The target is a DUF4468 domain-containing protein from Aeromonas.

Target sequence: MNKWILGAVAAVSLTGCVSAPADKPVNPADTEFAQVYDAPGMSKGQIYEGILKWIAENFKSAKSVIEYQNANDGVLIGNGMLNYPCNSFDCIGKAAWKVKFTMKVETKDGKFKTDFKNLLLDIPAVVNQFGSYPAMETPIQTQGDLDAVKPKLLEFGNQIKSSLTTDNPDW

Starting minibinder sequence: QNNNKDYDLGDGEMTDEELAEKLIPIFQQARKEKGFSIEEIKEKLKEFGFSDDLAKAVLDALKKQ

Predicted structure:
Amino acid sequence: MNKWILGAVAAVSLTGCVSAPADKPVNPADTEFAQVYDAPGMSKGQIYEGILKWIAENFKSAKSVIEYQNANDGVLIGNGMLNYPCNSFDCIGKAAWKVKFTMKVETKDGKFKTDFKNLLLDIPAVVNQFGSYPAMETPIQTQGDLDAVKPKLLEFGNQIKSSLTTDNPDW
Amino acid sequence: QNNNKDYDLGDGEMTDEELAEKLIPIFQQARKEKGFSIEEIKEKLKEFGFSDDLAKAVLDALKKQ
């Protein structure tokens, strides 16, 4: 089937590329994800304190709230918000959206893990020539929104890692 | 600081000025790639519900290129 279909699919692909829907449904299981980051030469406690510093430096409002922290276990759980990551016209209608998330951080000697869940799109009210549309909050439901948001959340781990190792050379 | 502008860590409201700075390069690129006229962009800004002041700031910047 695949060998025979490859020829037919290639021909259809050349003619059928005109409409590419962006709103494929997300698999809900994919809206919870985790990643481990190395922090060589650092103890659990050093990593934990470094992550707290990174949070304080990068989250400036009461909307970013640490719900649980345990220094002995090296665990942080908090809720955050980021601007919807839009850098192209395809997402311009979302440029004022926010993304809420829950982040859990677990630390061990030499490494830490970030976990993300409870991803919510915070959509502002809109008033235009067609009507008045109330603000709304919805889970991520499309693969396109997940693909936009997930890399930015995973960048937090890289930013934390960079801050733990290179925080001093800014001068 | 390196590139903290790449952070979308907006835990407060984005000002119209900040939003305009985000929108202008996106619309500049869309004009090059899709051929949108200034009028088409004006209609899209209105449809998305951006304020008149924000829309004016974006349109004025686009007219200068």

None of these binders has been made or tested; all structures and effects on binding are predictions.

What happens when the starting binder takes the swaps D6E+L19F+F27L+E47K? It is predicted to bind more weakly, so the start remains the running best. In a shifted pose, binder Glu6 reaches target Lys60 and binder Phe19 adds target Ala96. However, binder position 27 loses target Ile92, and position 47 gives up target Phe130 and a backbone hydrogen bond to Asn128. These losses may outweigh the gains, though no single swap can be blamed.

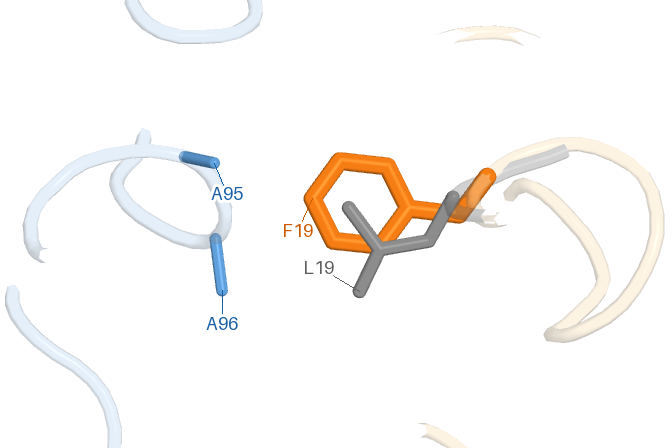
L19F beside target Ala95 and Ala96, with the old side chain gray, the new one orange and target residues blue. The close-ups each come from a single predicted structure, whose polar contacts are dashed; the description keeps to bonds found in a majority of the models.

How does Y7M+L19F+K22E+F50L compare with the start? It is a far poorer predicted binder and is dropped. Binder Lys22 originally hydrogen bonds to the backbone of target Tyr84 and Ala95. Glutamate cannot donate such bonds, which is a plausible cause, but the variant cannot be placed reliably enough to check.

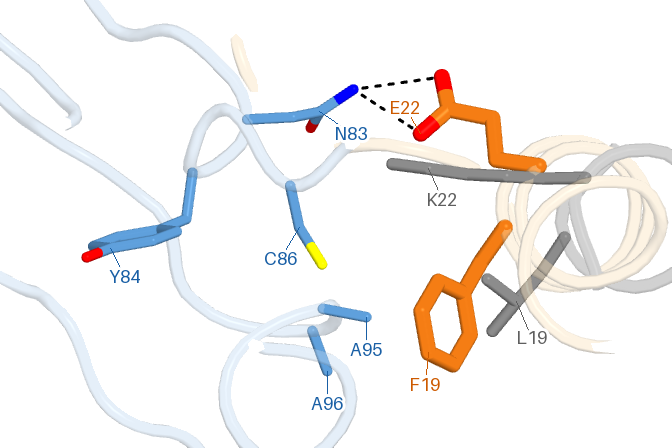
K22E and L19F with target Asn83, Tyr84, Cys86, Ala95 and Ala96.

What does G10L+I26K do? The pair is expected to reduce affinity and is not kept. In the running best, binder Ile26 nestles against the target loop at Cys86, Asn87, Ser88, Phe89 and Ile92. Burying a charge beside those nonpolar side chains is probably costly, although the new arrangement is uncertain.

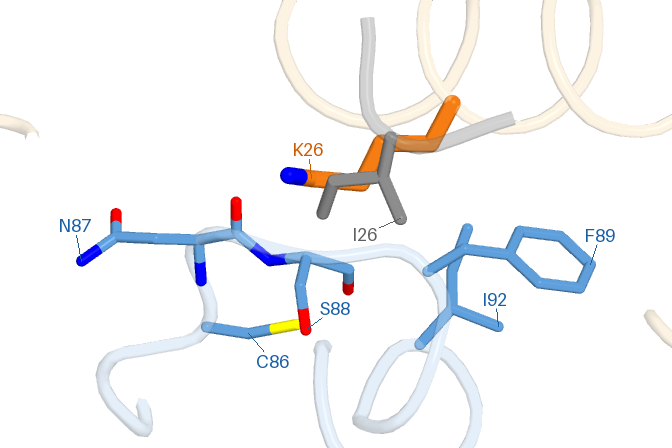
I26K with target Cys86, Asn87, Ser88, Phe89 and Ile92.

How does the binder respond to D8Q+L23W? The predicted effect is negative, and the start stays in place. Before the swaps, binder Asp8 rests on target Leu82 and binder Leu23 on target Ile92; afterward, no dependable pose emerges. Tryptophan may be too large for the space beside Ile92, but its effect cannot be separated from that of D8Q.

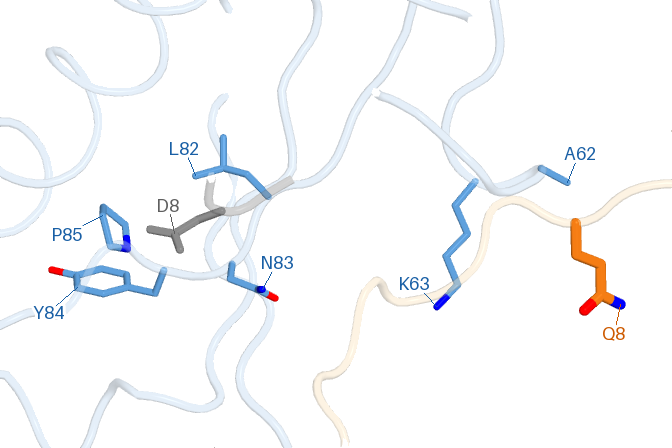
D8Q, with the variant laid onto the earlier pose, near target Lys63, Leu82, Asn83 and Tyr84.

What follows from D11Q+I26F+E47Y+F48M? This step is predicted to be very damaging and is discarded. Every swap alters a contact: binder Asp11 hydrogen bonds to target Ser61, binder Glu47 meets target Asn128 and Phe130, and binder Ile26 and Phe48 both touch target Ile92. So much reshaping may spoil the fit, but the variant's own contacts are unresolved.

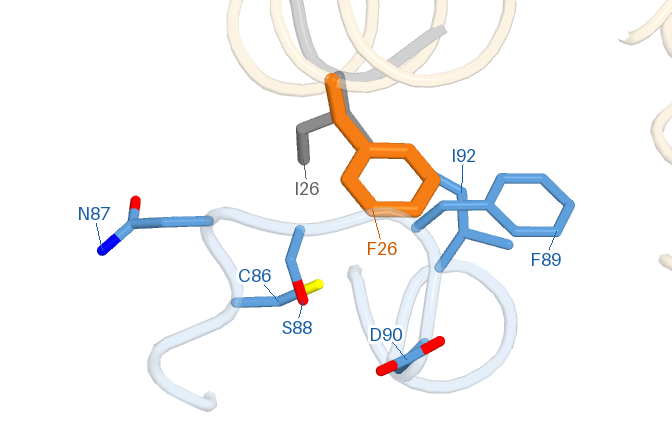
I26F, with the variant laid onto the earlier pose, beside target Cys86, Phe89, Asp90 and Ile92.

Where does K22V+F36S leave the design? It is predicted to bind more weakly than the start, which is retained. Binder Val22 loses the lysine's hydrogen bonds to target Tyr84 and Ala95, and binder Ser36 no longer holds target Phe89. The pose moves, and binder Leu19 also leaves target Ala95. Both new side chains seem too short to do the old jobs.

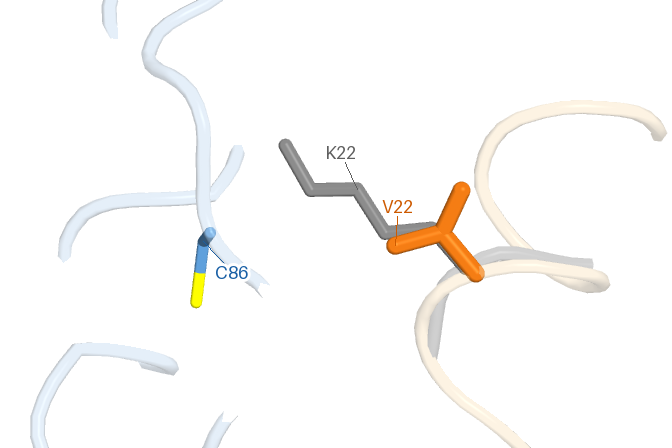
K22V near target Cys86, with the old binder laid onto the new pose.

What is the effect of L9A+F50Y? It is expected to enhance affinity, and this design becomes the running best. Binder Phe50 only grazes target Ile92, whereas Tyr50 hydrogen bonds to its backbone, as the added hydroxyl allows. Binder Ala9 gives up the leucine's contacts with target Asn58, Phe59 and Phe156, merely brushing Ser61 and Ser64. The new bond is an appealing explanation, but the smaller residue may also help the binder's loop settle.

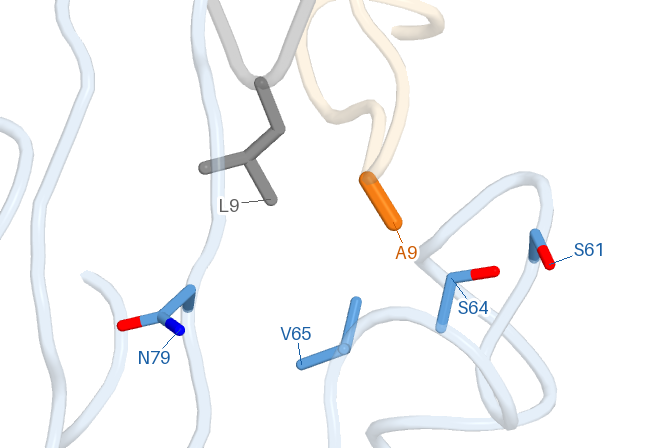
L9A with target Ser61, Ser64, Val65 and Asn79, the old binder laid onto the new pose.

How does this design fare with D6I+D8Q+K22D+I26W? The predicted effect is strongly negative, so the swaps are left behind. No trustworthy pose is available, but aspartate cannot replace binder Lys22 as a donor to the target backbone. Tryptophan may also fit poorly where binder Ile26 meets the target loop.

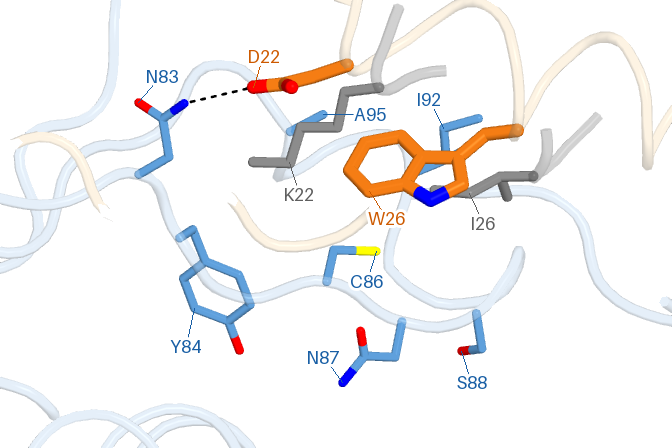
I26W and K22D with target Tyr84, Cys86, Asn87, Ile92 and Ala95.

What about D6E+A9G+M14Y+I26R? The variant is predicted to bind much more weakly and is set aside. It replaces binder Met14, which lies against target Asn83, and again puts a charge at binder position 26. Disrupted nonpolar packing is a reasonable guess, though how the variant sits on the target is unclear.

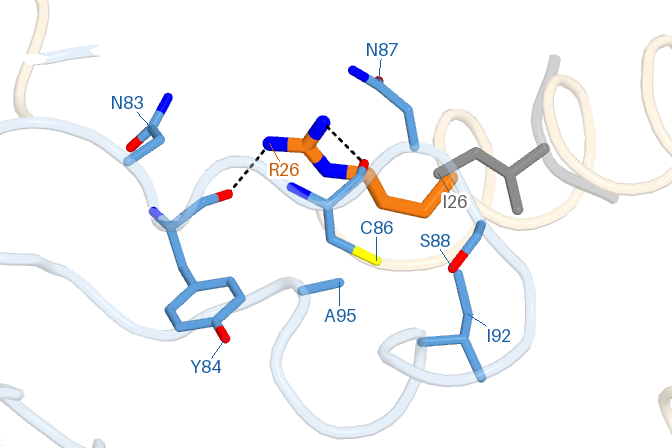
I26R with target Cys86, Asn87, Ser88 and Ile92.

What comes of L19F+Q29R+A30Y+F48R? These swaps are expected to reduce affinity sharply, and the running best stands. In that design, binder Leu19 touches target Ala95 and Ala96, binder Ala30 touches target Phe89, and binder Phe48 covers target Ile92 and Gly93. Added bulk or charge could upset any of these sites; with the new pose in doubt, the cause stays open.

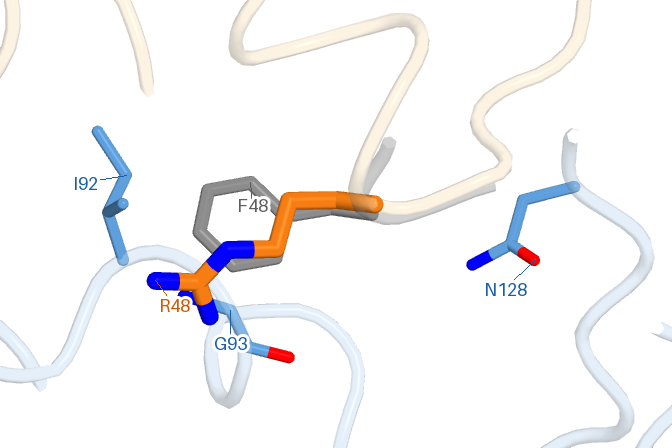
F48R, with the variant laid onto the earlier pose, near target Ile92, Gly93 and Asn128.

How does F36M+E47K change things? The result is a better predicted binder, and both swaps are carried forward. Binder Met36 keeps the contact with target Phe89 that serine lost, suggesting that a long nonpolar side chain suffices. Binder Lys47 loses target Phe130 but retains the backbone hydrogen bond to Asn128. Elsewhere, binder Tyr7, Ala9 and Met14 gain target Trp54, Leu82 and Ala96, respectively. Neither swap is isolated, and E47K also appeared in a poorer design.

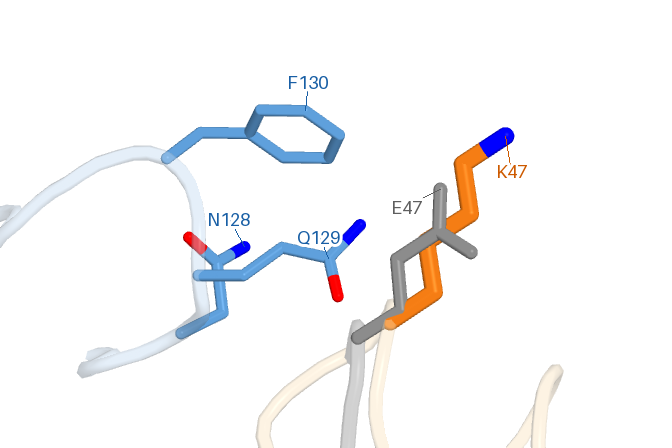
E47K with target Asn128, Gln129 and Phe130.

What does G10L+I26Y bring? It is predicted to be highly damaging and is not adopted. Binder Leu10 gains target Asn58, Phe59 and Phe156, and its backbone bonds to Met81 in place of Lys98. Binder Tyr26 hydrogen bonds to the backbone of target Cys86 and Asn87. But the pose shifts, and binder Tyr7 trades target Trp54, Asn58 and Phe156 for Asn79, Gly80 and Lys100. These contacts alone do not explain so large a setback.

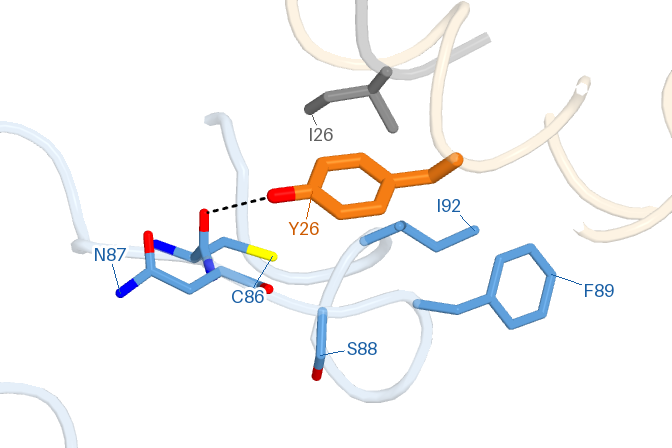
I26Y with target Cys86, Asn87, Ser88, Phe89 and Ile92.

How does T15E+E43A+K44A+F48Y compare with the running best? It is predicted to bind more tightly and takes its place. Binder Ala44 still meets target Phe89, binder Tyr48 still covers target Ile92 and Gly93, and binder positions 15 and 43 have no lasting contact before or after. Removing a lysine's charge beside Phe89 might help, but the contacts offer no clear reason for the gain.

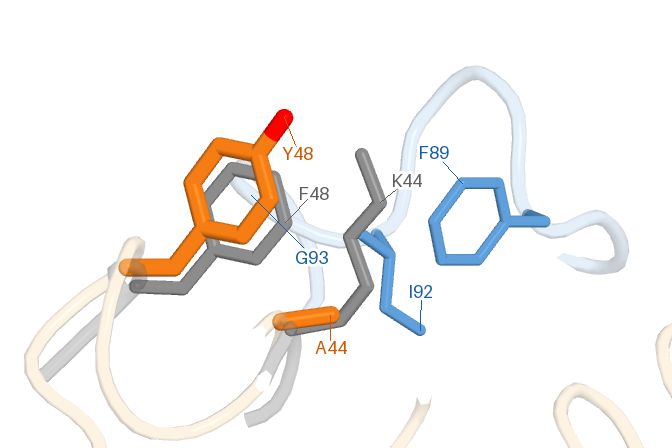
F48Y and K44A with target Phe89, Ile92 and Gly93.

What is the result of D8L+I24T? This is a poorer predicted binder, so neither swap stays. Binder Leu8 keeps target Phe59 and adds Gly80 and Phe101, while binder Tyr7 loses that same Phe59. Binder position 24 has no steady contact either way, but threonine could destabilize its helix.

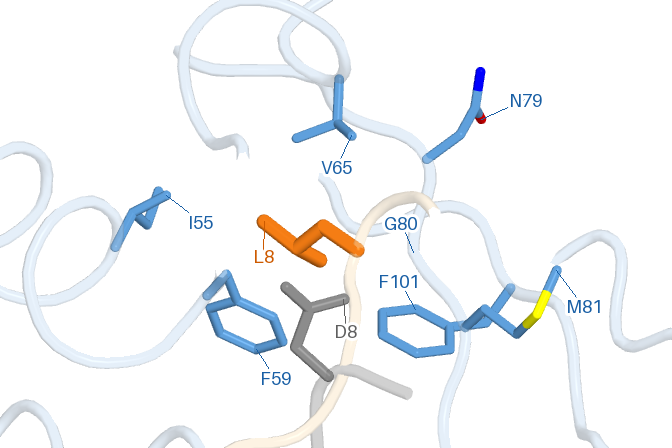
D8L with target Phe59, Gly80 and Phe101, the old binder laid onto the new pose.

What happens with A9S+M14R+D16R+K47E? The step is expected to reduce affinity and is dropped. Binder Glu47 regains target Phe130 and the backbone bond to Asn128, and also touches Ile5. However, the binder shifts, its Arg14 lacks the methionine's contact with target Asn83, and its Gly12 loses a backbone hydrogen bond to target Lys98. The losses along this binder loop may dominate.

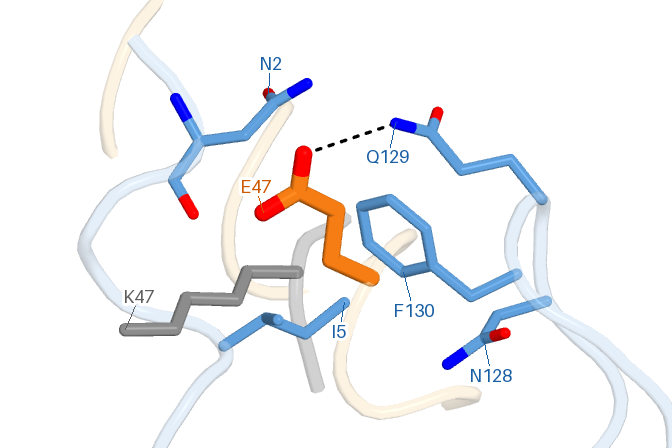
K47E with target Ile5, Asn128, Gln129 and Phe130.

What does D16R+K64A do? It is predicted to be tolerated, with affinity about unchanged, and the running best stays as it is. Neither binder position holds a steady contact with the target before or after. This suggests that D16R was not the main problem in the preceding step.

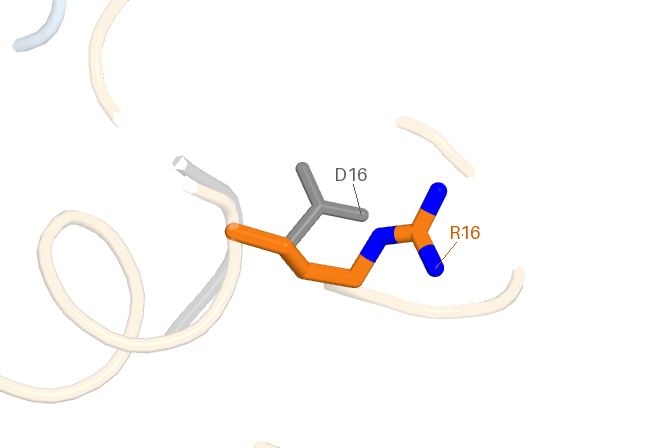
D16R, with no target residue close enough to be drawn.

The best design overall carries L9A+T15E+F36M+E43A+K44A+E47K+F48Y+F50Y and is a far better predicted binder than the start.

Its sequence is: QNNNKDYDAGDGEMEDEELAEKLIPIFQQARKEKGMSIEEIKAALKKYGYSDDLAKAVLDALKKQ

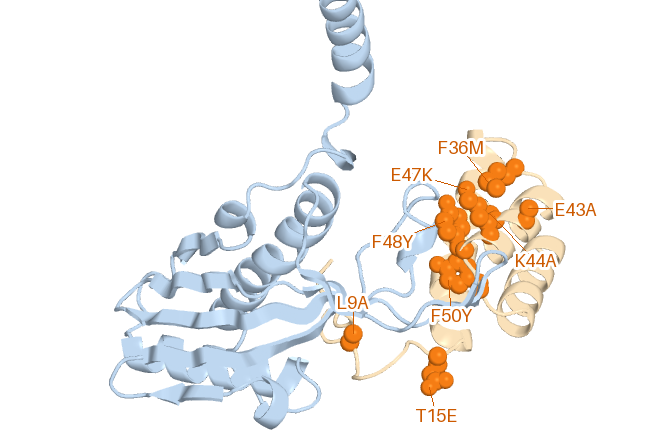
The whole final complex, with the target pale blue, the binder pale orange and side chains that differ from the start as orange spheres.

The predictions favor a binder that surrounds target Phe89 and Ile92 with largely nonpolar side chains. Binder Leu23, Ile26, Phe27, Met36, Ala44 and Tyr48 form that surface, and binder Leu19 extends it over target Ala95 and Ala96. Position 26 appears to suit compact, branched isoleucine, position 36 accepts methionine or phenylalanine, and position 48 fares best with an aromatic ring.

Around this patch, the predictions favor hydrogen bond donors aimed at the target backbone: binder Lys22 for target Tyr84 and Ala95, and binder Tyr50 for target Ile92. Further support comes from binder Tyr7 and Asp8 on target Phe59, the backbone of binder Gly12 on target Lys98, and binder Met14 and Glu18 on target Asn83.

The predictions disfavor charged or aromatic residues at binder position 26, replacement of Lys22, and phenylalanine at position 19. Each always came with other swaps, so these are recurring patterns rather than isolated effects. Extra hydrophobic contacts from binder positions 8 and 10 also brought no predicted gain in the combinations tried.